# Design review of an antibody Fv against a bacterial heme-binding protein

This site on a bacterial heme-binding protein posed a problem of mixed chemistry. Charged side chains and exposed loop backbone, which are costly to bury without partners, lay beside nonpolar stretches of strand and helix. Every structure and effect on binding reported here was computed, not measured.

Target: MKTRPMLTLDDCRRISAAAEAEAKRNNWNVCIAILDDGGHLLHLARMDGASPANARIAVEKGRTAAESRRSSAVWEERIKAGRNSMLGMPGITPVQGGLPVIVEGICVGGVGVSGVQSHEDEQIAAAGIKVLG

Starting design: VH: QVQLVQSGAEVKKPGASVKVSCKASGYTYKHYLMNWMRQAPGQGLEWMGWISIATGRTTYADKFQGRVTFTLDTSISTAYMELSRLRSDDTAVYYCARVDLELEVPGLVMSIWGQGTLVTVSS VL: DVVMTQSPLSLPVTLGQPASISCRSSQSLDEGIVPPPLHWYLQKPGQSPQLLIYLADSRFSGVPDRFSGSGSGTDFTLKISRVEAEDVGVYYCMQSLGLRGTFGQGTKLEIK

Numbering is sequential along each chain. Binder residues are marked VH or VL, and all others are the target's. Each candidate was compared with the baseline, the best design up to that point.

Candidate 1. With VH proline 106 changed to asparagine and VL valine 34 to serine, predicted binding was far worse. The CDR-H3 proline had rested against Arg69 and Ile102, and the CDR-L1 valine against Arg69. No reliable pose emerged. Making both nonpolar contacts polar probably hurt, though their effects could not be separated.

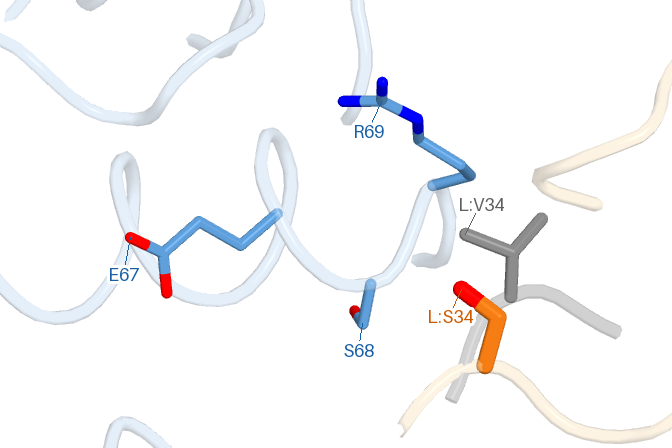
VL valine 34 to serine near Ser68 and Arg69, with the old side chain gray, the new one orange and target residues blue. Dashes in these pictures mark polar contacts in a single prediction; the description keeps to bonds found in a majority of the models.

Candidate 2. Modeling suggested that changing VL leucine 55 to lysine and VL leucine 99 to tyrosine cost much affinity. The first leucine, in CDR-L2, had made a backbone hydrogen bond to Arg70, while the second, in CDR-L3, had touched Gly105 and Ile106. The new pose was uncertain, leaving charge repulsion and crowding as possible causes.

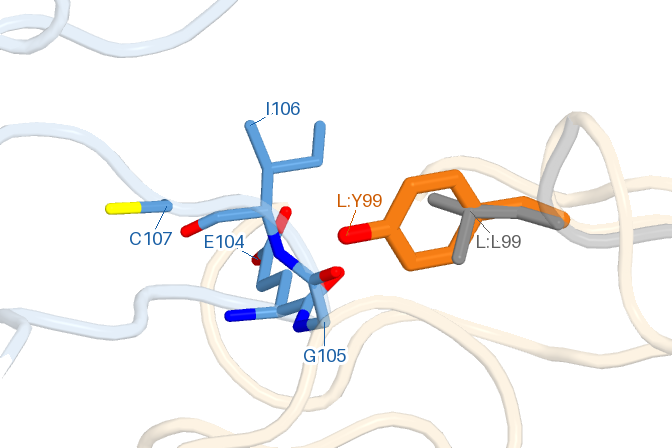
VL leucine 99 to tyrosine, overlaid on the earlier pose, near Gly105 and Ile106.

Candidate 3. For VH leucine 33 to valine, the computed verdict was an impaired binder. This CDR-H1 leucine had leaned on Glu104. The shorter valine may not have reached it, but the complex was too uncertain to tell.

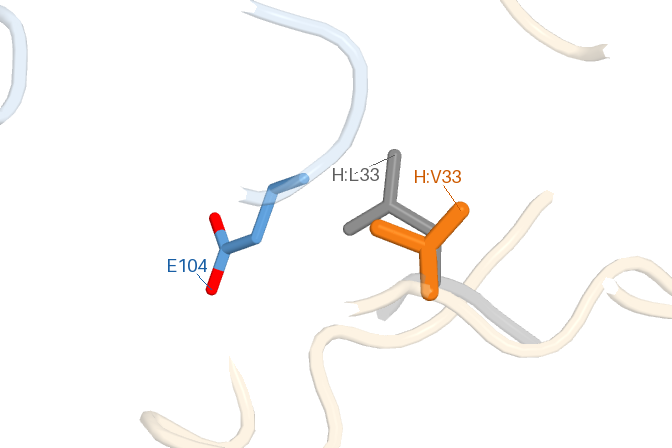
VH leucine 33 to valine beside Glu104.

Candidate 4. With VH glycine 107 changed to alanine and VL aspartate 57 to glutamate, expected binding was far weaker. The CDR-H3 glycine had hydrogen-bonded to Gly105, backbone to backbone, and the CDR-L2 aspartate had formed salt bridges with Arg70 and Arg78. The candidate could not be placed reliably. Either small addition of bulk might have upset a close fit.

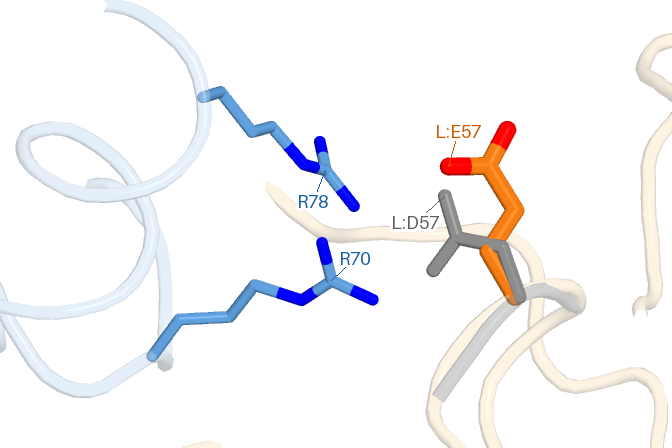
VL aspartate 57 to glutamate, overlaid on the earlier pose, with Arg70 and Arg78.

Candidate 5. Modeling indicated that changing VH arginine 57 to serine sharply reduced affinity. The CDR-H2 arginine had formed a salt bridge with Glu104, which a short, neutral serine cannot replace. That loss probably explained why no dependable pose remained.

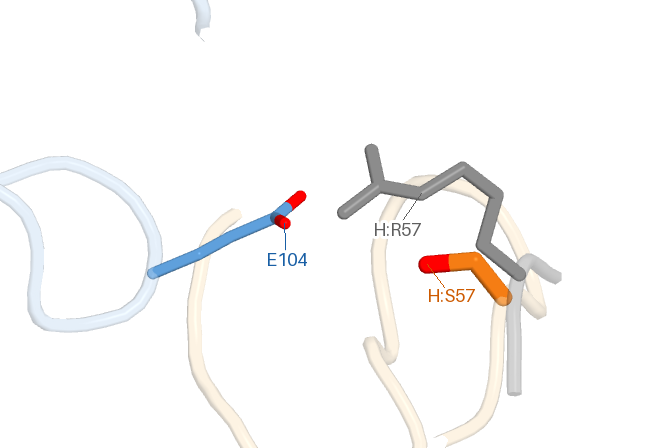
VH arginine 57 to serine beside Glu104.

Candidate 6. For VH glutamate 104 to phenylalanine, the prediction was a greatly improved binder. The CDR-H3 glutamate had only grazed Pro100, Ile102 and Ile129, whereas the ring settled against Leu99, Pro100, Ala126 and Ile129. This nonpolar patch between strand and helix apparently suited a large hydrophobic group better than a charge. The candidate became the baseline.

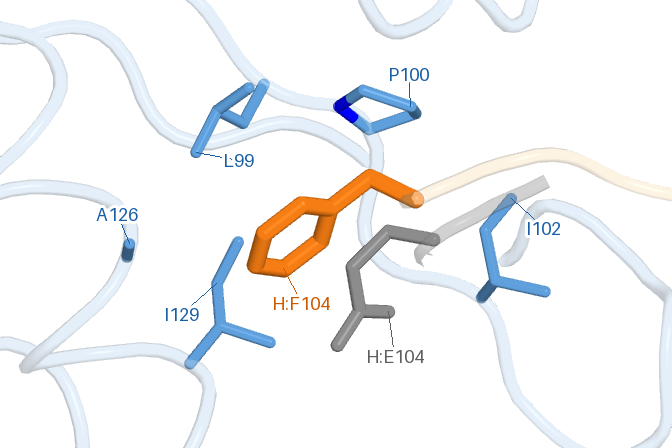
VH glutamate 104 to phenylalanine among Leu99, Pro100, Ala126 and Ile129.

Candidate 7. With VL leucine 55 changed to lysine alone, predicted binding was far worse. The baseline leucine lay against Arg70, but lysine found no lasting partner, and VH Leu101 also lost contact with Lys130. A positive charge beside an arginine was plausibly repelled.

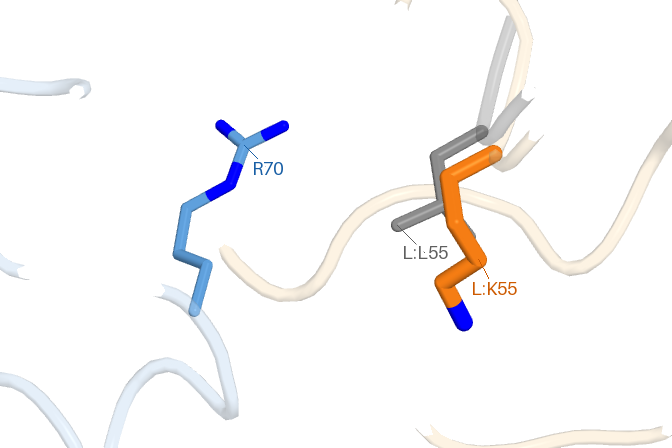
VL leucine 55 to lysine beside Arg70.

Candidate 8. In the model, changing VH proline 106 to serine and VL leucine 99 to isoleucine lowered affinity. Isoleucine kept the contacts with Gly105 and Ile106, but serine only brushed the proline's partners, Arg69 and Ile102, and VH Leu101 left Lys130. Serine seemed the likelier cause, although it was not tested alone.

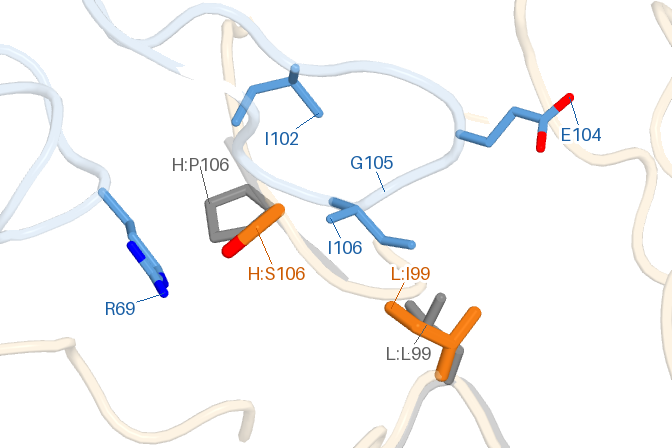
VL leucine 99 to isoleucine and VH proline 106 to serine near Arg69, Ile102, Gly105 and Ile106.

Candidate 9. For VL serine 96 to aspartate, the computed verdict was an improved binder. Neither residue at this CDR-L3 position touched the target steadily. Elsewhere, VH Lys30 regained a contact with Gly133 seen in the starting design, so the benefit may have been indirect. The change was carried forward.

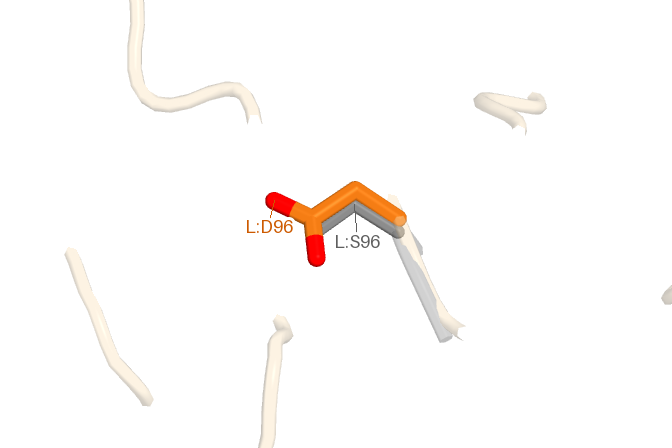
VL serine 96 to aspartate, with no target residue close enough to draw.

Candidate 10. With VL valine 34 changed to isoleucine, expected binding was about the same. Both branched, nonpolar side chains rested on Arg69, and the extra carbon apparently added little. The baseline kept valine.

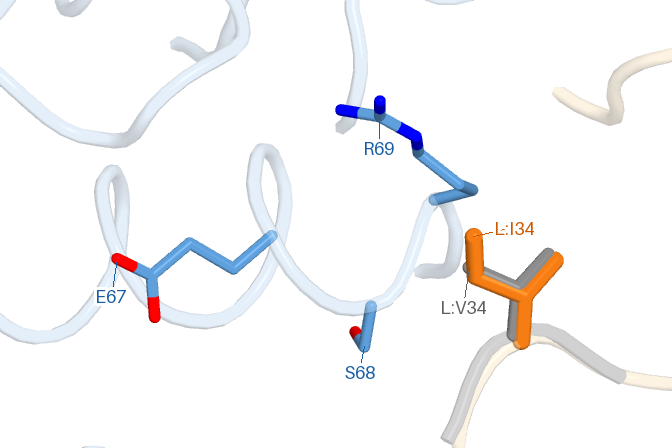
VL valine 34 to isoleucine near Glu67, Ser68 and Arg69.

Candidate 11. Modeling suggested that changing VH phenylalanine 104 to proline reduced affinity. Proline still met Pro100 but gave up Leu99, Ala126 and Ile129, and VH Tyr29 lost its hydrogen bond to the Ile102 backbone. Proline was probably too compact to span the patch.

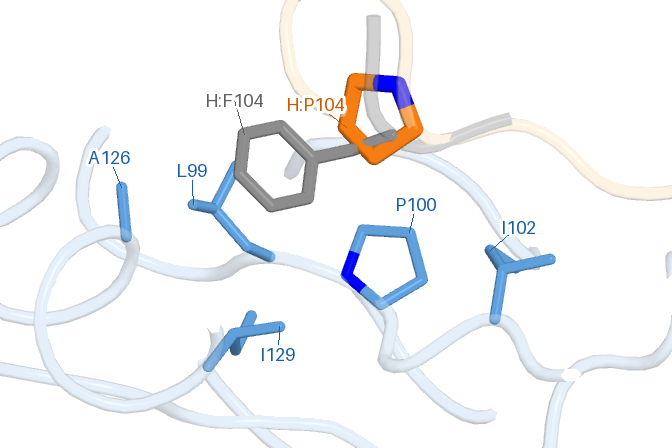
VH phenylalanine 104 to proline among Leu99, Pro100, Ala126 and Ile129.

Candidate 12. For VH tyrosine 32 to serine together with VL aspartate 30 to serine, the prediction was a better binder. The CDR-H1 tyrosine had touched Ile102, while the CDR-L1 aspartate and both new serines had no consistent target partner. The contacts did not explain the gain, and neither change could be credited alone. Both entered the baseline.

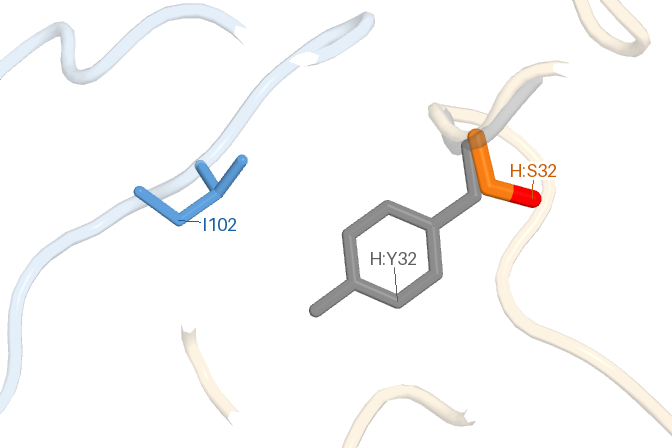
VH tyrosine 32 to serine beside Ile102.

Candidate 13. With VH arginine 57 changed to tyrosine and VH proline 106 to asparagine, predicted binding fell steeply and the pose became unreliable. The pair removed both the charge that had matched Glu104 and the ring that had lain on Arg69 and Ile102. Candidate 5 suggested that losing the arginine could have been enough.

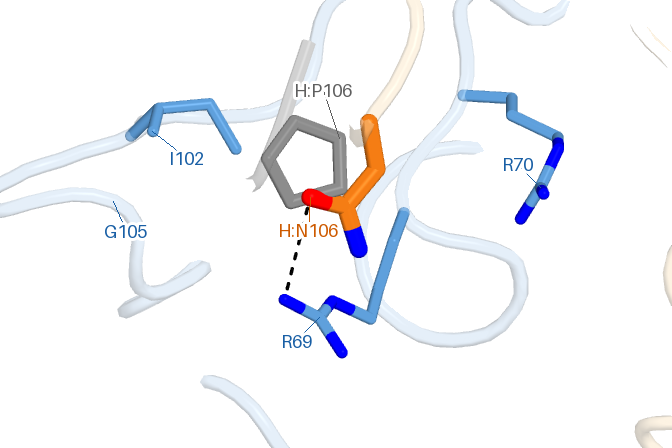
VH proline 106 to asparagine near Arg69 and Ile102.

Candidate 14. In the model, changing VH phenylalanine 104 to methionine and VL aspartate 57 to tryptophan cost affinity. Methionine kept Leu99, Ala126 and Ile129 and exchanged Pro100 for Lys130. Tryptophan lay against Arg78 but could not replace the salt bridges to it and Arg70. Lost charge pairing or a more flexible side chain on the patch could have been responsible.

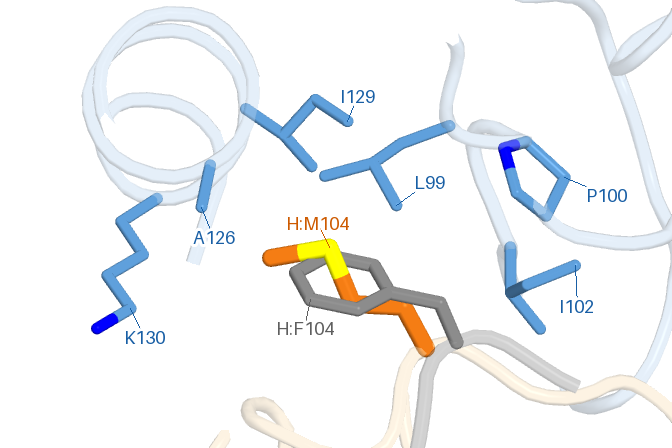
VH phenylalanine 104 to methionine among Leu99, Pro100, Ala126, Ile129 and Lys130.

Candidate 15. For VH phenylalanine 104 to tyrosine with VH glycine 107 to aspartate, the computed verdict was a severely impaired binder. No trustworthy pose was found. Tyrosine may have brought a hydroxyl onto the nonpolar patch, or aspartate may have disturbed the backbone bond to Gly105.

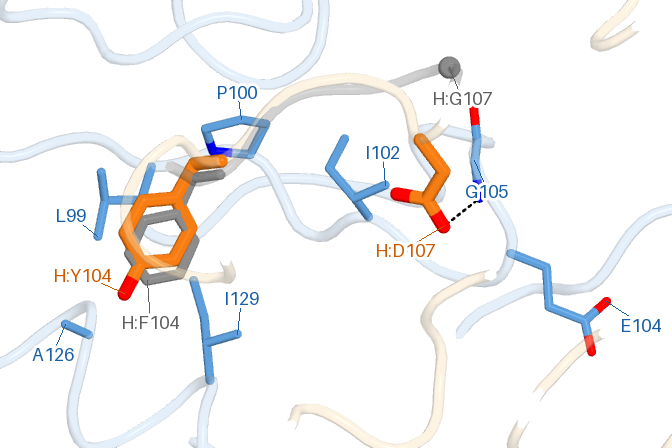
VH phenylalanine 104 to tyrosine and VH glycine 107 to aspartate near Leu99, Pro100, Gly105 and Ile129.

Candidate 16. With VH proline 106 changed to histidine and VL leucine 55 to tyrosine, expected binding was weaker. Histidine kept Arg69, traded Ile102 for Ile106 and hydrogen-bonded to the Cys107 backbone. Tyrosine held the leucine's contact with Arg70, but VL Pro35 lost its own. The larger rings may have shifted the fit by more than the new bond repaid.

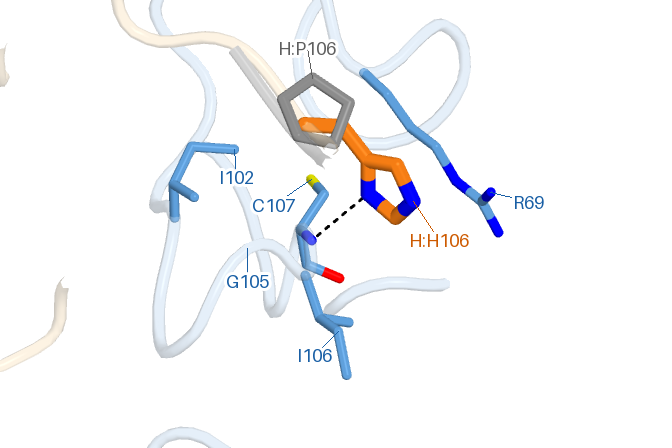
VH proline 106 to histidine near Arg69, Ile102, Ile106 and Cys107.

The best design overall was candidate 12, which had a confidently modeled interface and was predicted to bind far better than the start. It carried VH glutamate 104 to phenylalanine, VH tyrosine 32 to serine, VL serine 96 to aspartate and VL aspartate 30 to serine.

Final design: VH: QVQLVQSGAEVKKPGASVKVSCKASGYTYKHSLMNWMRQAPGQGLEWMGWISIATGRTTYADKFQGRVTFTLDTSISTAYMELSRLRSDDTAVYYCARVDLELFVPGLVMSIWGQGTLVTVSS VL: DVVMTQSPLSLPVTLGQPASISCRSSQSLSEGIVPPPLHWYLQKPGQSPQLLIYLADSRFSGVPDRFSGSGSGTDFTLKISRVEAEDVGVYYCMQDLGLRGTFGQGTKLEIK

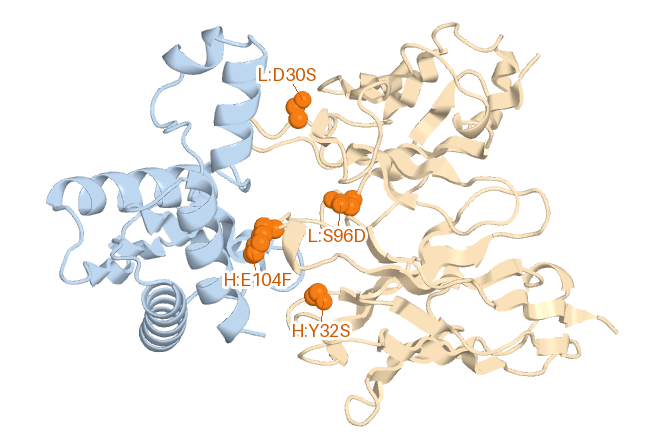
The final complex, with the target pale blue, the binder pale orange and side chains that differ from the start as orange spheres.

The predictions favored a large hydrophobic side chain at VH 104, with phenylalanine the best tried, covering Leu99, Pro100, Ala126 and Ile129. Around the target's Glu104, they favored a positive VH Arg57 and a full-length VH Leu33, supported by hydrogen bonds from VH His31, VH Ser52 and VH Thr55. Against Arg69 and Arg70, nonpolar residues suited the model: valine or isoleucine at VL 34 and leucine at VL 55.

On the weaker evidence of paired changes, they also favored keeping VH Pro106 against Arg69 and Ile102, VH Gly107 against the Gly105 backbone, and VL Asp57 paired with Arg70 and Arg78. The clearest things to avoid were a charged or compact residue on the nonpolar patch, a positive charge beside Arg70, and the loss of the salt bridge to Glu104.